Mutating a nanobody against a Schizosaccharomyces GSKIP domain-containing protein

The starting design is a 126-residue nanobody that lies against the helices of this GSKIP domain-containing protein, making contact through CDR3, CDR2 and part of its framework. Nobody measured binding: all structures and outcomes here come from a prediction model.

Target sequence: MSNQQYQIELENAYCEFRNGLKEMSKKEDYLKVVTNEQVEATLAWENGEWVWEEQQGEGEEVELKKRFPTCESALLTMSPSFQRWFHNQLASRLSSLAQ

Starting design: QVQLVESGGGLVQAGDSLRLSCAASGRTLRYYLDGWFRQALGKEREFVAVIYSADGRMYYTDSVKGRFTISRDNAKNTVYLQMNSLKPEDTAVYYCARINVGRFPLRSLNKDNVYWGQGTQVTVSS

Numbering is sequential along each chain. CDR3 spans the target's E9 to F17 and W85 to L97, while the framework covers the target's tail out to Q99. Mutations are always in the binder, and each mutant is compared with the template, the best design so far.

The first mutant combines D55T, Y59K and K111R. In CDR2, D55 grazes the target's T70 and S73, and Y59 rests on its F86, H87 and L90; K111 in CDR3 meets target L97. With these mutations in place, predicted binding falls sharply. No reliable pose emerges, perhaps because lysine replaces a ring on a largely nonpolar patch.

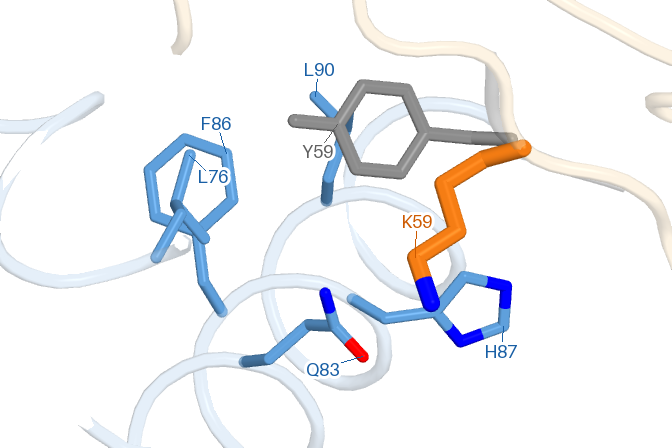
Y59K laid onto the template's pose near target F86, H87 and L90, with the old side chain gray, the new orange and target residues blue. Here and below, any dashes link polar atoms that lie close in one sampled model; a bond that most other predictions lack is treated as absent in the text.

Y59N and F104K replace that same tyrosine and a CDR3 ring lying across the target's E9, N12, A13, E16 and F17. The pair probably impairs binding severely. Again the model cannot place the binder with confidence; losing both aromatic surfaces may be why.

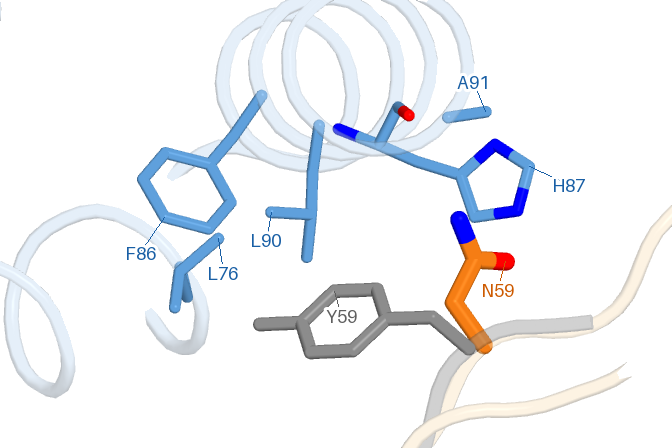
Y59N laid onto the template's pose near target F86, H87 and L90.

D55K and F104I come with L106I. L106 nestles among the target's E16, W85, F86, Q89 and L90, and its backbone hydrogen-bonds to E16 and R93. The predicted binding verdict is much worsened. The pose shifts, K55 and I104 make no lasting contact, and I106 loses the backbone bonds, suggesting a poorly seated loop.

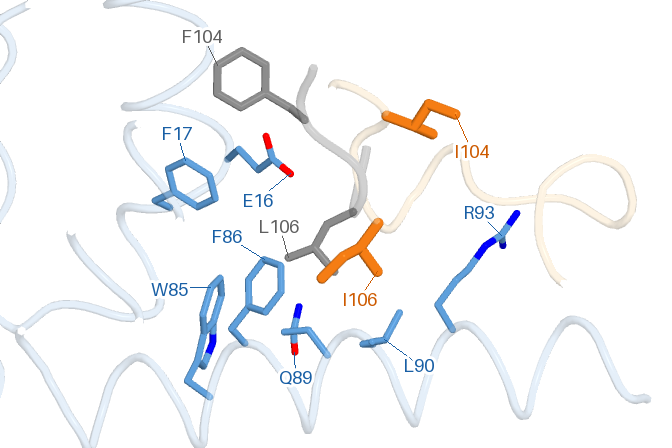
L106I and F104I with target E16, F17, F86 and R93.

L106S, L109F and V114L alter the same leucine and CDR3 residues farther along: L109 lies on the target's R93, L94 and L97, and V114 on L97. Binding-wise, the modelled mutant is badly impaired. Its pose is uncertain, though serine plausibly leaves the leucine's niche unfilled.

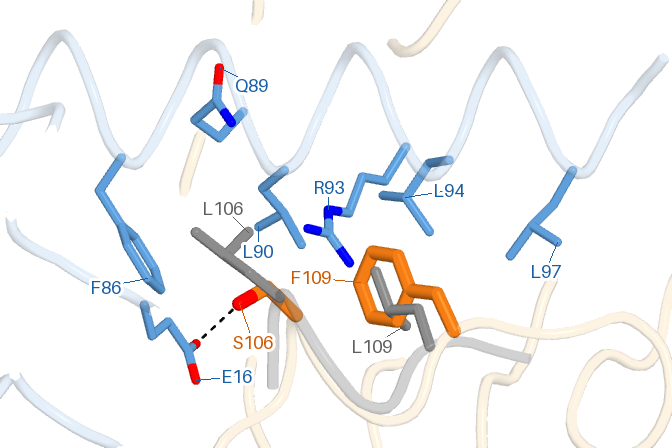
L106S and L109F with target F86, L90, R93 and L97.

R57N and P105K accompany K111T. R57 in CDR2 leans on target L76 and hydrogen-bonds to T77, P105 skims target E16, E72 and F86, and K111 meets L97. Predicted association is disfavored relative to the template. K105 reaches target N12 and E16, but N57 and T111 largely disengage, and the shifted framework loses its bond to target Q99. Those losses may outweigh the gain.

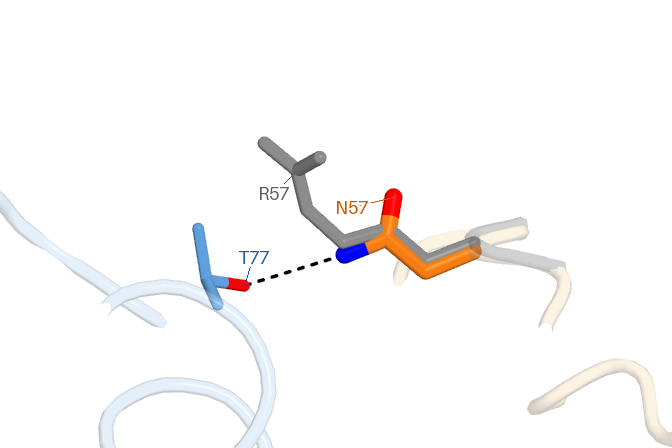
R57N near target T77, with the old binder laid onto the new pose.

P105I, R107S and N110S all fall in CDR3. Beside the lightly engaged proline, R107 hydrogen-bonds to target N12 and, by its backbone, E16; N110 brushes target L97. All told, this mutant is predicted to bind more strongly, and it becomes the template. I105 touches target F86, and its backbone and the S107 side chain add hydrogen bonds to E16. S110 still only brushes L97. Proline lacks a backbone NH, so replacing it may help the loop grip the carboxylate.

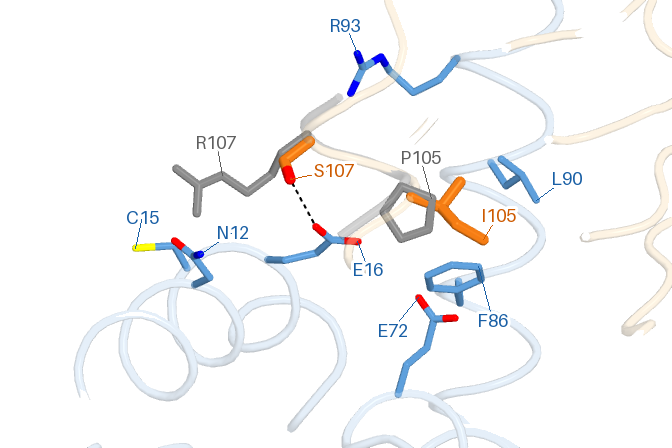
R107S and P105I with target N12, E16 and F86.

R103Y and I105T remove a salt bridge to target E9 and the isoleucine that touches F86 and bonds to E16. With both in place, predicted binding drops steeply. Y103 moves to target T70 and T105 bonds to E72, apparently poor substitutes for the E9 and E16 anchors.

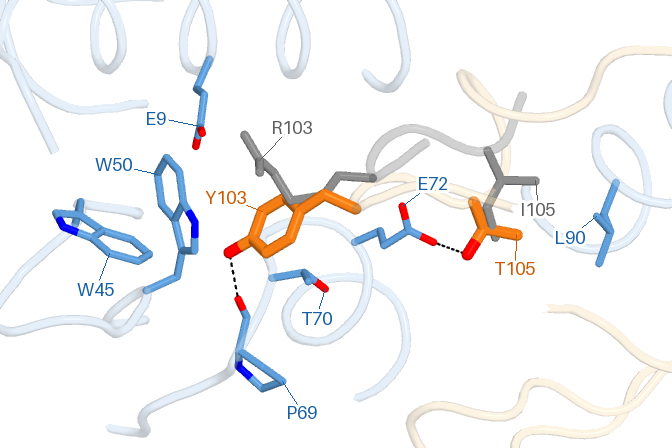
I105T and R103Y with target E9, T70 and E72.

L33Y, I99L and S107D change a CDR1 residue grazing target L90 and L94, a CDR3 contact with L97, and the serine bonded to E16. The set probably impairs binding. Y33 settles on target L90 and L99 keeps L97. D107 pairs with target R93 but also sits near E16, where repulsion may cancel the benefit.

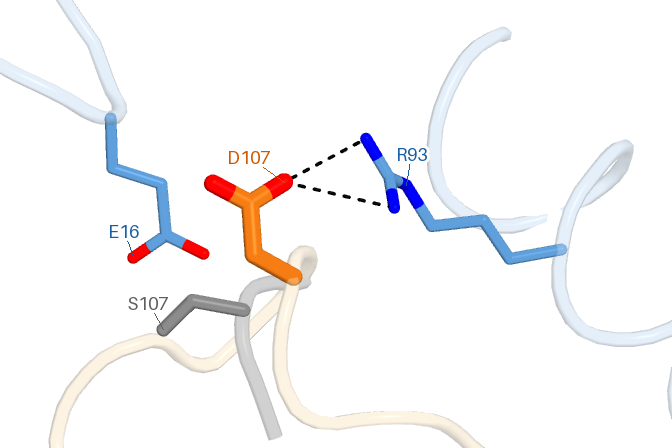
S107D with target E16 and R93.

I99W and F104E replace the isoleucine on target L97 and the ring spanning target E9 to F17. The computed binding verdict is about steady, and the template stays. W99 covers target L94 as well, while E104 bonds to the backbone of target C71 and E72. These gains may offset the lost ring, R103 salt bridge and I105 bond to E16.

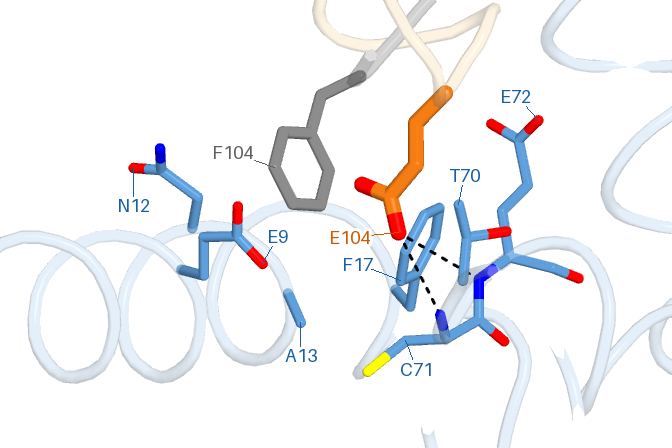
F104E with target F17, T70, C71 and E72.

I105Y is paired with L109D. I105 touches target F86 and bonds to E16; L109 lies on target R93 and L97, with a backbone bond to R93. Binding-wise, the mutant is predicted to be heavily impaired. Y105 keeps F86 but loses E16, and D109 disengages, as might be expected of a charge beside leucine.

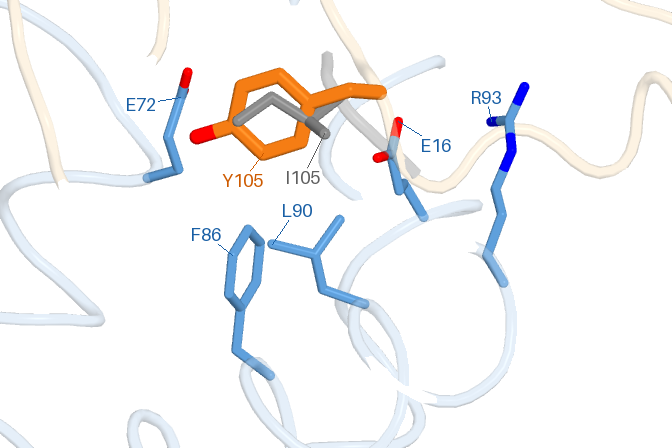
I105Y with target E16 and F86.

I105Y recurs with L106H, changing neighbors whose backbones both hold target E16. Modelled association is strongly disfavored relative to the template. Both rings contact target F86 and L90, and H106 bonds to the F86 backbone, but the bonds to E16 and R93 vanish. The rings may displace the loop.

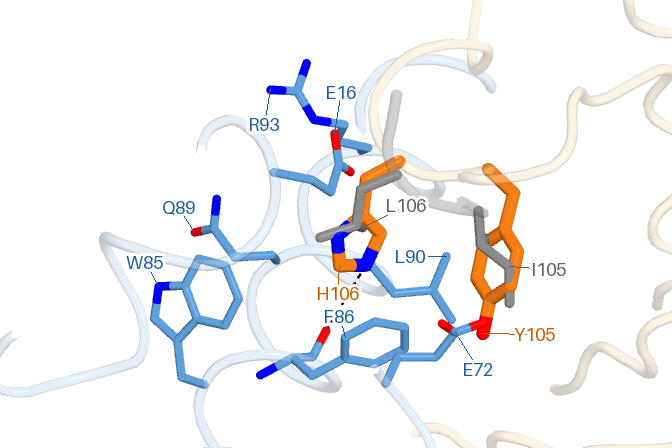
L106H and I105Y with target E16, F86, L90 and R93.

R57I comes with N100D. R57 now forms a salt bridge with target E72 and leans on L76, while N100 in CDR3 has no stable contact. All told, the mutant is expected to bind far more strongly, and it becomes the template. I57 rests on target S73 and L76, and nearby D55 gains a hydrogen bond to T70. A compact nonpolar side chain may seat CDR2 better. D100 makes no stable contact either, so the contacts leave any role for it unexplained.

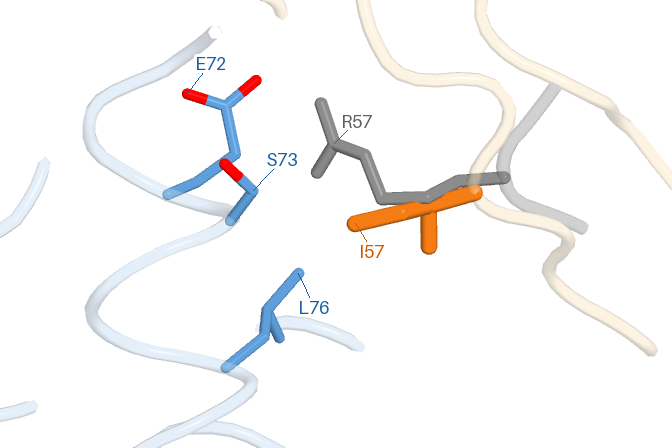
R57I with target E72, S73 and L76.

Y52R, D55N and S107Y alter a CDR2 tyrosine skimming target T70 and E72, the aspartate bonded to T70 but close to E72's like charge, and the serine on E16. With these in place, computed binding falls markedly. R52 forms a salt bridge with target E72 and N55 bonds to T70 and E72, which looks favorable. Y107 gives up the side-chain bond to E16, but the contacts hardly explain so large a drop.

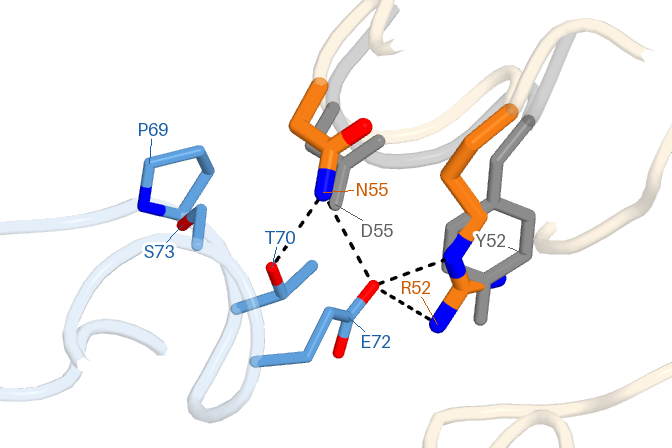
D55N and Y52R with target T70, E72 and S73.

I57L, F104Y and V114L are conservative changes facing the target's S73 and L76, its E9 to F17 stretch, and its L97, respectively. Together they probably impair binding. All keep their partners, and Y104 adds a bond to target E9. L109 slips off target L94, but the cause is otherwise unclear.

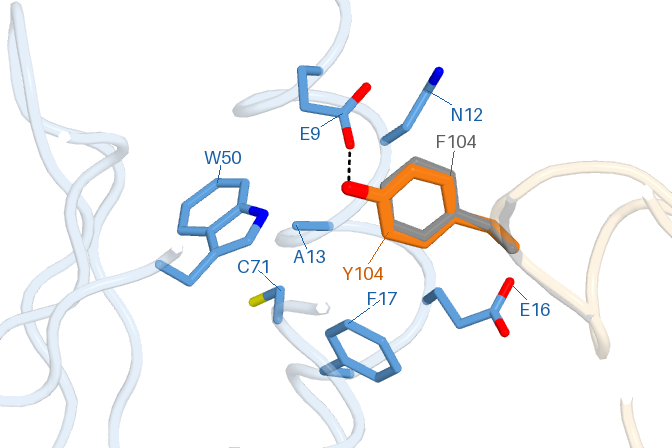
F104Y with target E9, A13, E16 and F17.

F104L, L106I and S107L change residues that all touch target E16. The predicted binding verdict is worsened. L104 keeps only target N12 and E16, I106 loses L90, and L107 retains just its backbone bond and a touch on E16. Thinner packing and the missing hydroxyl are plausible causes.

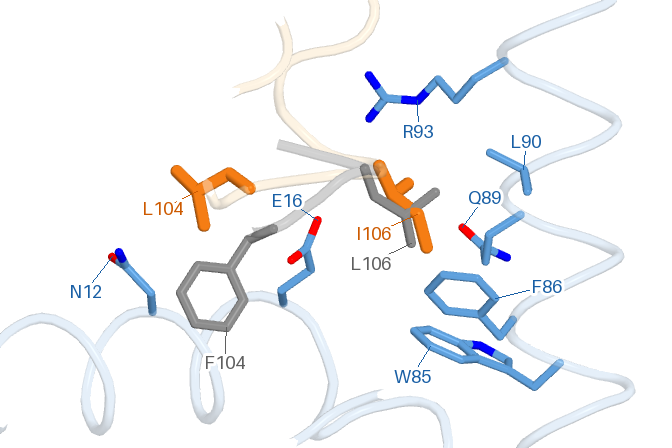
L106I and F104L with target N12, E16, F86 and L90.

F104L returns with K111T and V114L, both at positions touching target L97. Binding-wise, the modelled mutant is impaired. T111 and L114 keep that contact, but I99 loses it, L109 leaves target L94, and L104 misses E9 and A13. Looser packing at both sites may be responsible.

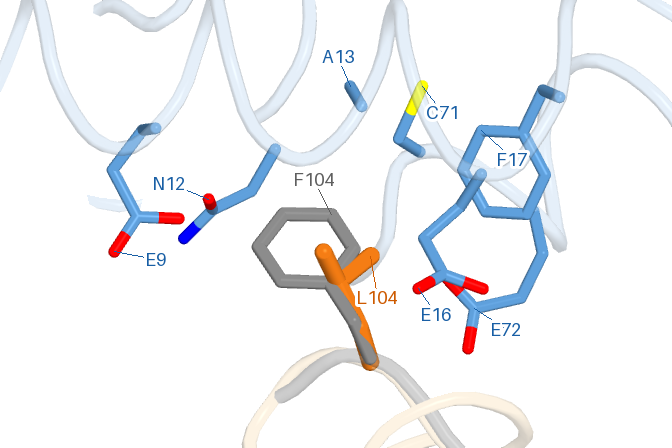
F104L with target E9, N12, A13, E16 and F17.

Y52V and R103G shorten the tyrosine near target T70 and E72 and the arginine paired with E9. Predicted association is heavily disfavored relative to the template. Neither replacement holds the target, and D55 lets go of T70, so both loops seem to lose support.

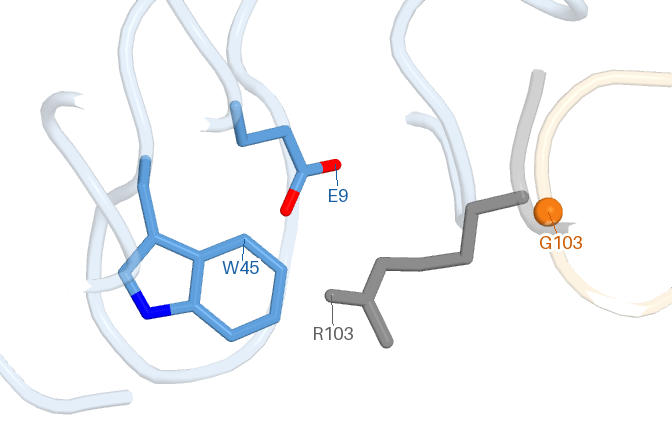
R103G with target E9 and W45.

The best design carries R57I, N100D, P105I, R107S and N110S. It has a confidently modelled interface and is predicted to bind far better than the start.

Final design: QVQLVESGGGLVQAGDSLRLSCAASGRTLRYYLDGWFRQALGKEREFVAVIYSADGIMYYTDSVKGRFTISRDNAKNTVYLQMNSLKPEDTAVYYCARIDVGRFILSSLSKDNVYWGQGTQVTVSS

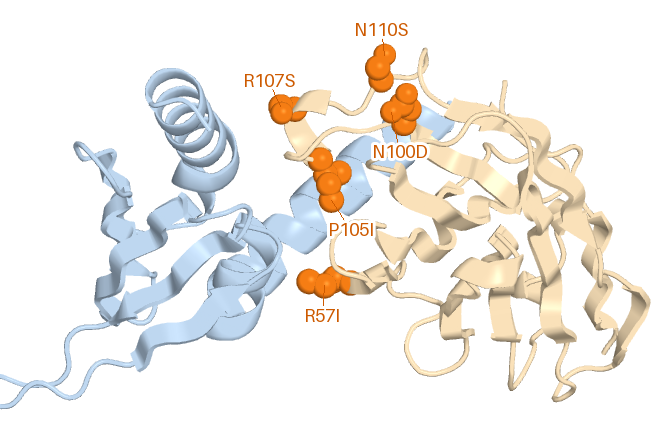
The final complex, with the target pale blue, the binder pale orange and side chains that differ from the start as orange spheres.

Since mutations always came in groups, preferences at single positions are inferences. The predictions favor a CDR3 that holds target E16 through the backbone of I105, L106 and S107, plus the small serine's hydroxyl. They favor leucine at binder position 106 against target F86, Q89 and L90, and arginine at 103 near target E9. F104 suits the target's E9 to F17 stretch, although glutamate there is tolerated alongside W99.

In CDR2, the predictions favor Y59 on target F86 and L90, I57 on L76, and D55 at T70. The target's L94, L97 and A98 call for nonpolar cover, supplied by the binder's F37, F47, V50, I99, L109 and V114. Changes to avoid include lysine or asparagine at 59, replacing L106 or L109, tyrosine at 105, and acidic or bulky residues at 107. A new salt bridge or hydrogen bond does not guarantee a better prediction, particularly when existing packing or the grip on E16 is lost.